Mutating a nanobody against a Planctomycetota ABL domain-containing protein

The target, an ABL domain-containing protein from Planctomycetota (possibly one domain of it): MTSEFATAPCTPSRESESANIRGVRCDLLEDYVCFEYILLGDLSDLLEEPFDEETRKWMIAVLDALLDTLPQEQELKEKDGGYLSDVLETQPNWWAHVDQLRAEHDDLFMTLKVLRFDIENNDTESRAATEARLRLQDWMLSLQAHHRHETRLIQSALIFEVGGGD

The starting nanobody: EVQLVESGGGLVQPGGSLRLSCVGSGRLSFVIYMGWYRQAPGQEPEFLARITSAGRTAYADSVKGRFTISRDLAKSTVYLQMDYLKPEDTAVYYCNARVAGSRSEAWGQGTQVTVSS

This is the structural model for those sequences.
């Protein structure tokens, strides 16, 4: 029994060529977003399981992958041809909204670093590990809310300007 | 599913070098990390090195400075460069991968490295 893809709805493509023009970078971003989605599913499952040394090691691996993936997603969103860059070109008055999204991302990233450290450096039965796991649940909800905020901003900017063509 | 095949093992004199290769097949886009372990007869497997999808590396203290993990994404291959080999490095070397969305690790069949004069 083999599946080249995990259980997530995302279907990873072959590696994208990042040297191509604006818009083509979407394939690379989609790969990172799919990876994040699957990682969040893994984290959710791990948080529902008894916390022991095996679960801790797997959780740390998942958190490290998230810490690697989230900045790369953000970079692709903000570079020329990325959709946050496109929002600012389309709606210059929205720079404060884009700055708010950047601040949200930075806060989420720093929080994840702290929680990853706490998961690694506390006994699995400790109160500190239990609190870190509860804060990870809150962090996941905040990340999802952040992505919804991004989507609504992008949709508003692009749908409003569809006839104008940016 | 990911499948892994190691190669590059063999006999080498103390102080010598070897480069192991691990070729992956299947969909590698969701691999969280790939890594290397070794196992001498009658002993538990020993972690050696790991490289993440973003290229971040980690090493066991026993091999830090002598072993280097790297990858070639175009060839779906992970390498372990082993320098200044010692007789205690004699073992079967295994490649593994941890894949998102699955609780199991993929393991290669192993390749023998023997360090002796």
């Amino acid at each position: 029994m083999t599946s080249e893809f995990a259980t997530a709805p995302c279907t990873p493509s072959r590696e994208s060529e990042s040297a191509n023009i604006r818009g083509v970078r979407c394939d690379l971003l989609e790969d990172y977003v799919c990876f994040e989605y699957i990682l969040l599913g893994d984290l959710s499952d791990l948080l529902e399981e008894p916390f022991d040394e095996e679960t801790r090691k797997w959780m740390i691996a998942v958190l490290d992958a998230l810490l690697d993936t989230l900045p790369q997603e953000q970079e692709l969103k903000e570079k020329d041809g990325g959709y946050l860059s496109d929002v600012l070109e389309t709606q210059p008055n929205w720079w404060a909204h884009v700055d708010q999204l950047r601040a949200e991302h930075d806060d989420l990233f720093m929080t994840l670093k702290v929680l990853r450290f706490d998961i690694e450096n506390n006994d699995t039965e400790s109160r500190a590990a239990t609190e870190a796991r509860l804060r990870l649940q809150d962090w996941m909800l905040s990340l999802q809310a952040h992505h919804r905020h991004e989507t609504r901003l992008i949709q508003s900017a692009l749908i409003f300007e569809v006839g104008g063509g940016d | 599913e990911v499948q892994l095949v190691e190669s590059g093992g063999g006999l080498v004199q103390p102080g010598g070098s070897l480069r192991l290769s691990c070729v992956g097949s299947g969909r590698l886009s969701f691999v969280i990390y790939m890594g290397w372990y070794r196992q001498a007869p009658g002993q538990e497997p020993e972690f050696l090195a790991r490289i993440t999808s973003a290229g971040r590396t980690a090493y066991a203290d026993s091999v830090k400075g002598r072993f280097t993990i790297s990858r070639d994404l175009a060839k779906s291959t992970v390498y372990l460069q082993m320098d200044y080999l010692k007789p205690e490095d004699t073992a079967v070397y295994y490649c593994n991968a941890r894949v998102a969305g699955s609780r199991s690790e993929a393991w290669g069949q192993g390749t023998q490295v023997t360090v002796s004069s």

The site was mostly helical. Target residues F35, I38, L39, L46, W58 and A61 offered nonpolar surface, among the acidic D42, E49, E54, D64 and D68 and the basic K57. Numbering ran sequentially along each chain, without an antibody scheme.

All structures and effects here were computed, by comparing predicted interfaces, and none was measured. Each candidate was made from the best design up to that point, called the parent.

The first candidate carried S53N in CDR2, where the serine grazed target F35. Relative to the parent, predicted affinity was raised. The asparagine also only grazed F35, but the nanobody shifted: its R103 gained packing against target D42 and L46, while its A100 eased away from F35 and I38. The benefit may have come from this repositioning. N53 was carried forward.

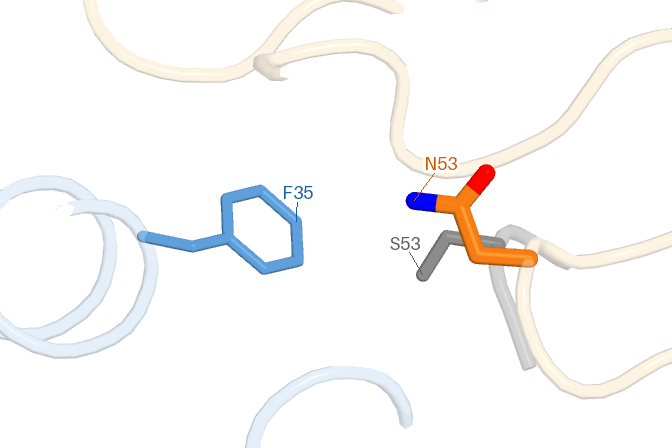
S53N beside target F35, with the old side chain gray, the new one orange and target residues blue, as in all the close-ups. Here and below, any dashes link polar atoms that lie close in one sampled model; the text goes by what most predictions agree on, which may be fewer bonds.

Next came A54R in CDR2, where the alanine rested against target D68. The resulting complex was predicted to be far looser than the parent's. The model could not place this variant reliably, so it offered no contacts to explain the loss. An arginine near an aspartate looked attractive on charge alone, but the spot may have had room only for a small side chain.

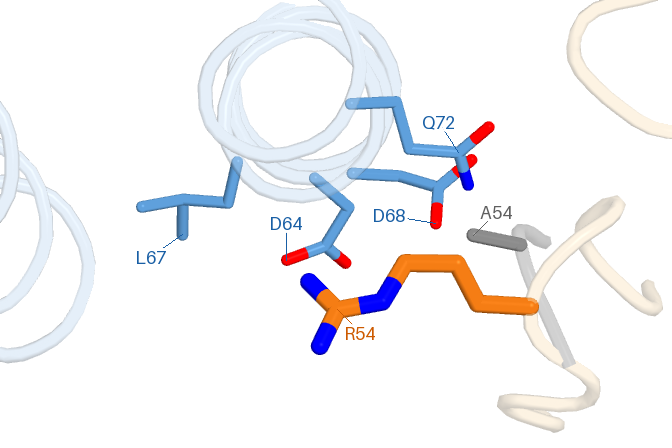
A54R with target D64, L67, D68 and Q72.

R103M changed a CDR3 arginine that lay against target D42, L46 and W58 and formed a salt bridge with E49. According to the prediction, this variant bound far worse than the parent. No dependable binding arrangement emerged. Methionine kept a long, flexible chain but lacked the positive charge, which suggested that packing alone was not enough beside these acidic residues.

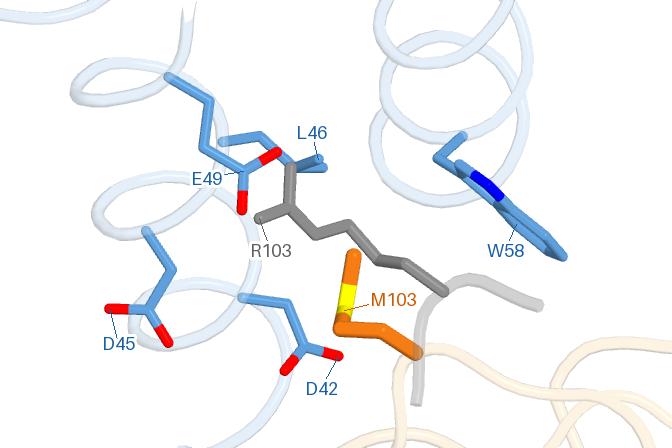
R103M with target D42, D45, L46, E49 and W58.

A100F replaced a CDR3 alanine in light contact with target F35, I38, L39 and D42. What it did, basically, was cut predicted binding sharply. The variant's position on the target was uncertain. Light contact had apparently not meant spare room, and a phenyl ring probably could not fit between the loop and the target helix.

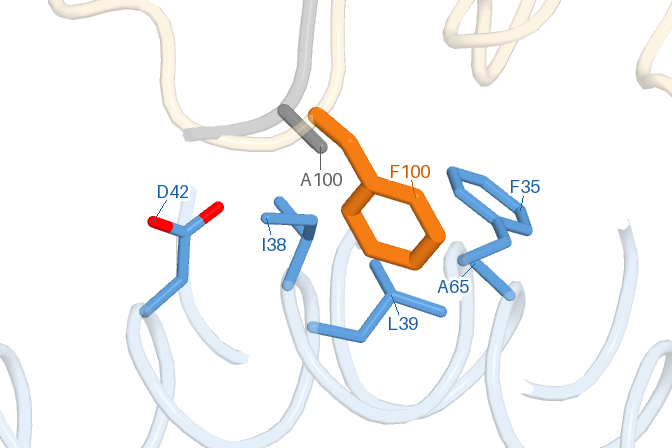
A100F laid onto the parent's pose, with target F35, I38, L39, D42 and A65.

The following candidate combined R56I in CDR2 with R103L. Binder R56 had formed a salt bridge with target D68, and R103 had bridged to E49 while lying along D42, L46 and W58. The variant was expected to bind far worse. It found no well-defined placement. Both mutations removed a positive charge facing an acidic residue, and the cost of R56I could not be separated from that of R103L.

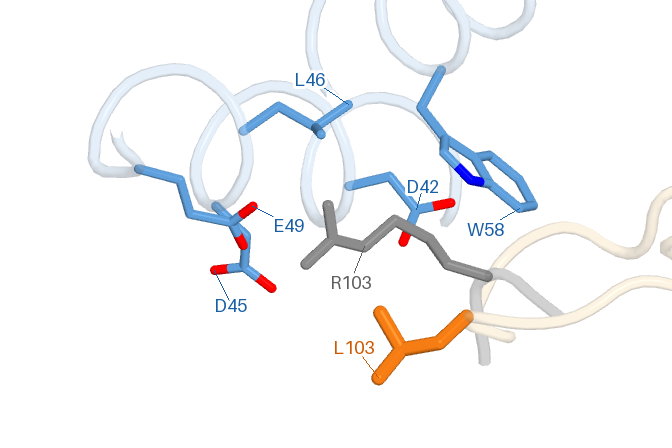
The R103L mutation of this pair laid onto the parent's pose, with target D42, D45, L46, E49 and W58.

R103F was then paired with S104Y, replacing the arginine that reached target E49 and a neighboring serine that brushed W58. Relative to the parent, computed affinity was greatly lowered. The modelled complex was too uncertain to interpret. Aromatic rings might in principle have stacked on W58, but the loss of charge, the added bulk or both could have outweighed that.

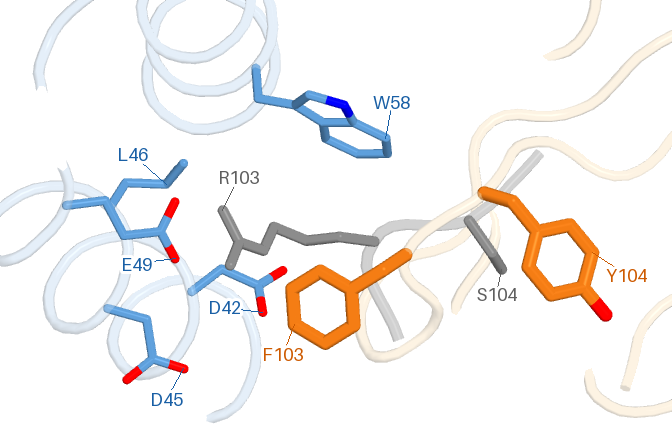
R103F and S104Y laid onto the parent's pose, with target D42, D45, L46, E49 and W58.

V99T altered a CDR3 valine that had only marginal contact with target W58. The modelled complex was about as tight as the parent's. Threonine, similar in shape but polar, kept the same faint contact, so the position seemed to contribute little directly. The parent kept V99.

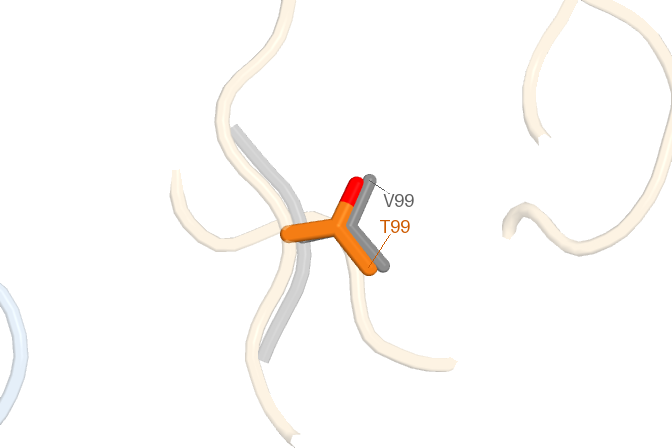
V99T, with no target residue close enough to be drawn.

Another candidate joined N53S, restoring the original serine near target F35, with R103L, replacing the arginine beside D42, L46, E49 and W58. According to the prediction, it bound far worse than the parent. Again the model settled on no trustworthy arrangement. The reversal may have cost something, but the starting design had docked with S53, and every replacement of R103 had shown this same collapse, making the missing arginine the likelier cause.

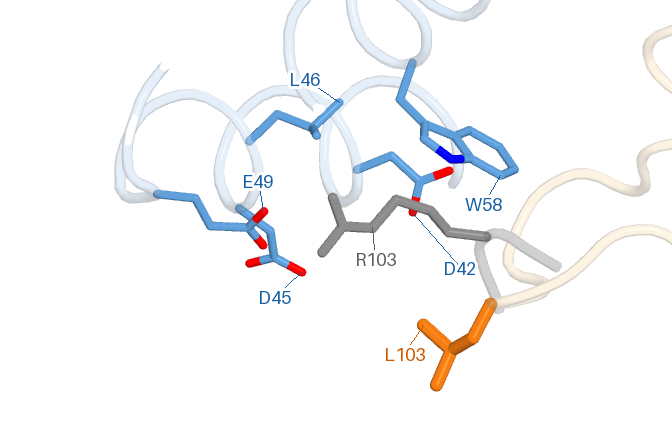
The R103L mutation of this pair laid onto the parent's pose, with target D42, D45, L46, E49 and W58.

I32L changed a CDR1 isoleucine that sat loosely against target F35, L39, A61 and A65. Its effect was to boost predicted binding. The leucine packed against F35, W58 and A61, and binder Y33 gained contact with A61. Leucine branches farther from the backbone than isoleucine, which probably suited the shape of this nonpolar patch. Binder E105 also came near the like-charged target E54, without cancelling the gain. L32 was carried forward.

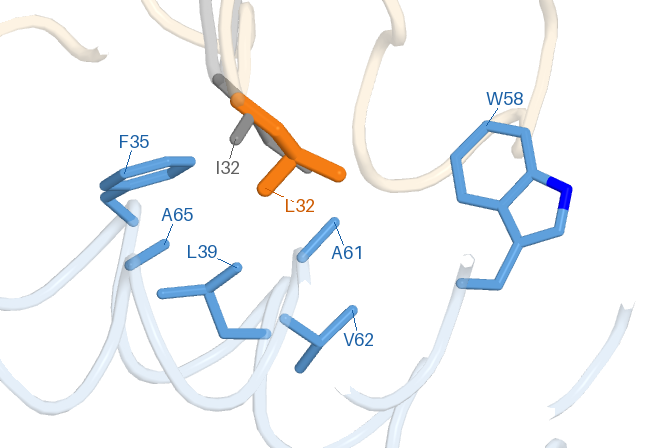
I32L with target F35, L39, W58, A61, V62 and A65.

A100Y returned to the alanine lying lightly against target F35, I38, L39 and D42. The variant was expected to bind far worse. As with phenylalanine, it could not be positioned with any certainty. A hydroxyl that might have reached D42 made no evident difference, consistent with too little space for a ring.

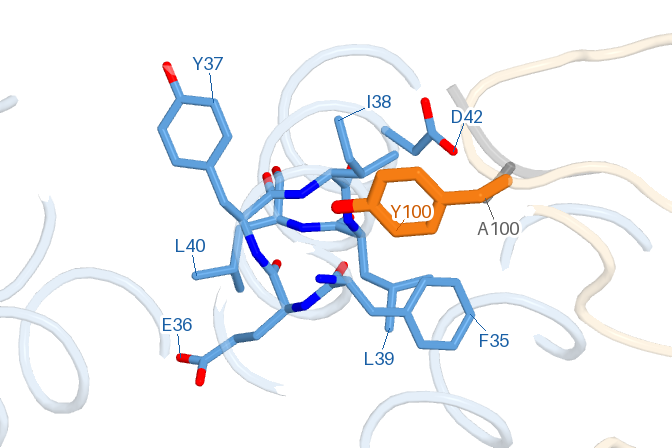
A100Y laid onto the parent's pose, with target F35, E36, Y37, I38, L39, L40 and D42.

F30V in CDR1 was tried together with R98V in CDR3. In the parent, F30 packed against target P12, C34, F35 and I38, while R98 lay on W58 and formed a salt bridge with E54. Predicted affinity was lowered. V30 only skimmed F35 and I38, and V98 kept the W58 contact without the bridge. The nanobody shifted, moving its R103 off target D42 and its E105 away from E54. The valines may have been too short to make up for what was removed, though neither was tested alone.

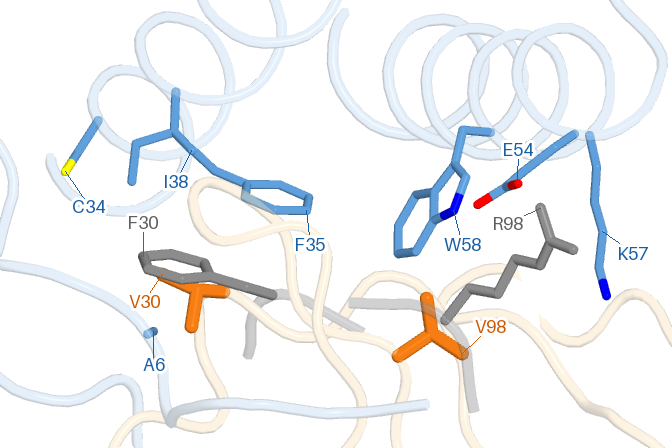
F30V and R98V with target A6, C34, F35, I38, E54, K57 and W58.

L28I changed a CDR1 leucine with no consistent contact to the target. The complex was predicted to be about as tight as the parent's. Isoleucine made no lasting contact either, so this swap probably lay outside the working interface. The parent kept L28.

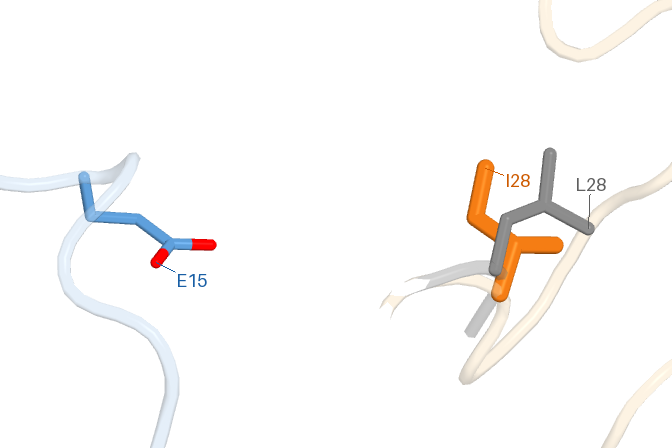
L28I with target E15.

F30L and R98L were made together, replacing the phenylalanine against target P12, C34, F35 and I38 and the arginine against E54 and W58. According to the prediction, this variant bound far better than the parent. L30 packed against P12 and F35, and L98 against K57 and W58. The nanobody shifted, and salt bridges appeared from binder R50 to target D64 and from binder E105 to target K57.

The leucines probably kept packing that the shorter valines could not reach, and removing the positive charge at 98 may have eased the approach to K57. Charge removal could not have been the whole story, since the valine pair had removed it too. Neither leucine could be credited separately, and both were carried forward.

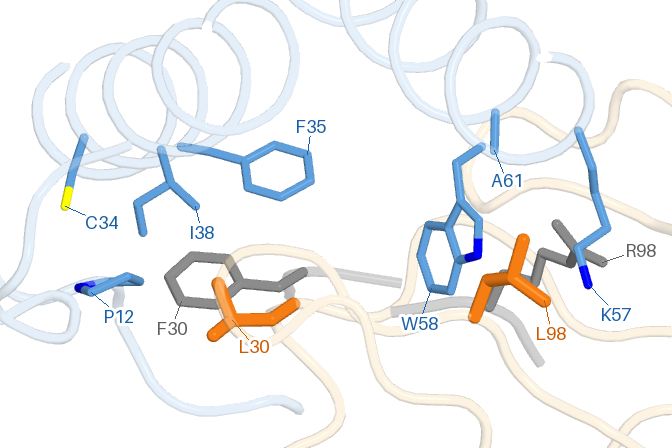
F30L and R98L with target P12, C34, F35, I38, K57, W58 and A61.

Y33M replaced a CDR1 tyrosine resting on target A61. What it did was reduce predicted binding. Methionine still met A61, but the nanobody moved. Binder L32 gained packing on F35 and V62, and R50 traded target D64 for E120, while the R56 bridge to D68 and the E105 contact with W58 were lost. The rigid ring may have helped hold the orientation those contacts needed. Y33 stayed.

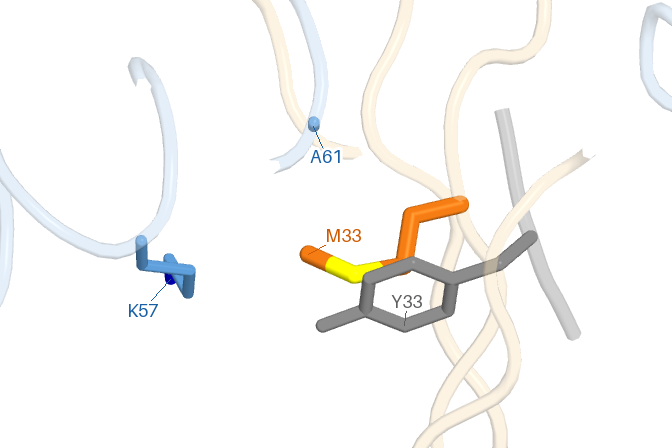
Y33M with target K57 and A61.

L98W enlarged the CDR3 leucine lying against target K57 and W58. The variant was expected to bind worse. Tryptophan touched the same residues, while binder L32 gained packing on F35 and Y33 formed a hydrogen bond to D64. However, R50 lost its bridge to D64, and E105 lost both K57 and W58. The large ring probably displaced E105, costing more than it added. L98 stayed.

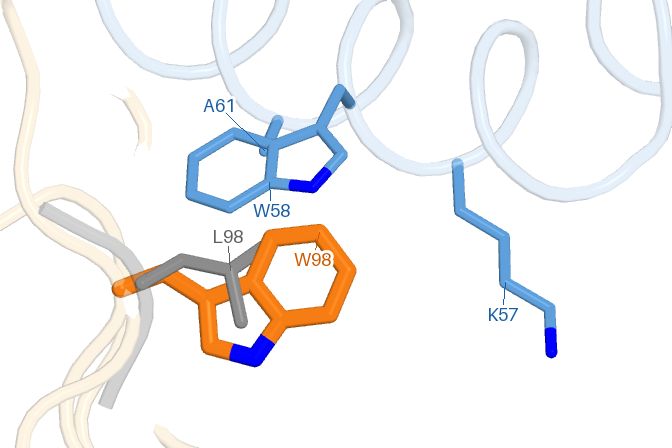
L98W with target K57, W58 and A61.

The best design overall carried F30L, I32L, S53N and R98L. It was predicted to bind far better than the start, with a confidently modelled interface.

Its sequence: EVQLVESGGGLVQPGGSLRLSCVGSGRLSLVLYMGWYRQAPGQEPEFLARITNAGRTAYADSVKGRFTISRDLAKSTVYLQMDYLKPEDTAVYYCNALVAGSRSEAWGQGTQVTVSS

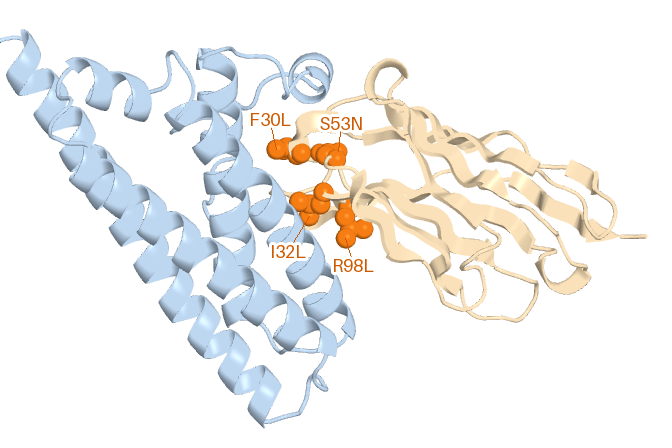
The whole final complex, with the target pale blue, the nanobody pale orange and the side chains that differ from the start as orange spheres.

Taken together, the predictions favored medium-sized nonpolar side chains on the target's hydrophobic surface: binder L30 on P12 and F35, L32 on W58 and A61, and L98 on K57 and W58, with Y33 retained against A61. Around these they favored complementary charges, above all binder R103 reaching target E49, along with R50 to D64, R56 to D68 and E105 to K57. The binder's G101 backbone hydrogen-bonded to target D42. Asparagine was preferred at 53 and alanine at 54 and 100, while conservative swaps at 28 and 99 mattered little.

The predictions disfavored nonpolar replacements for R103, arginine at 54, aromatic rings at 100, methionine at 33, tryptophan at 98, and valines at 30 and 98 together.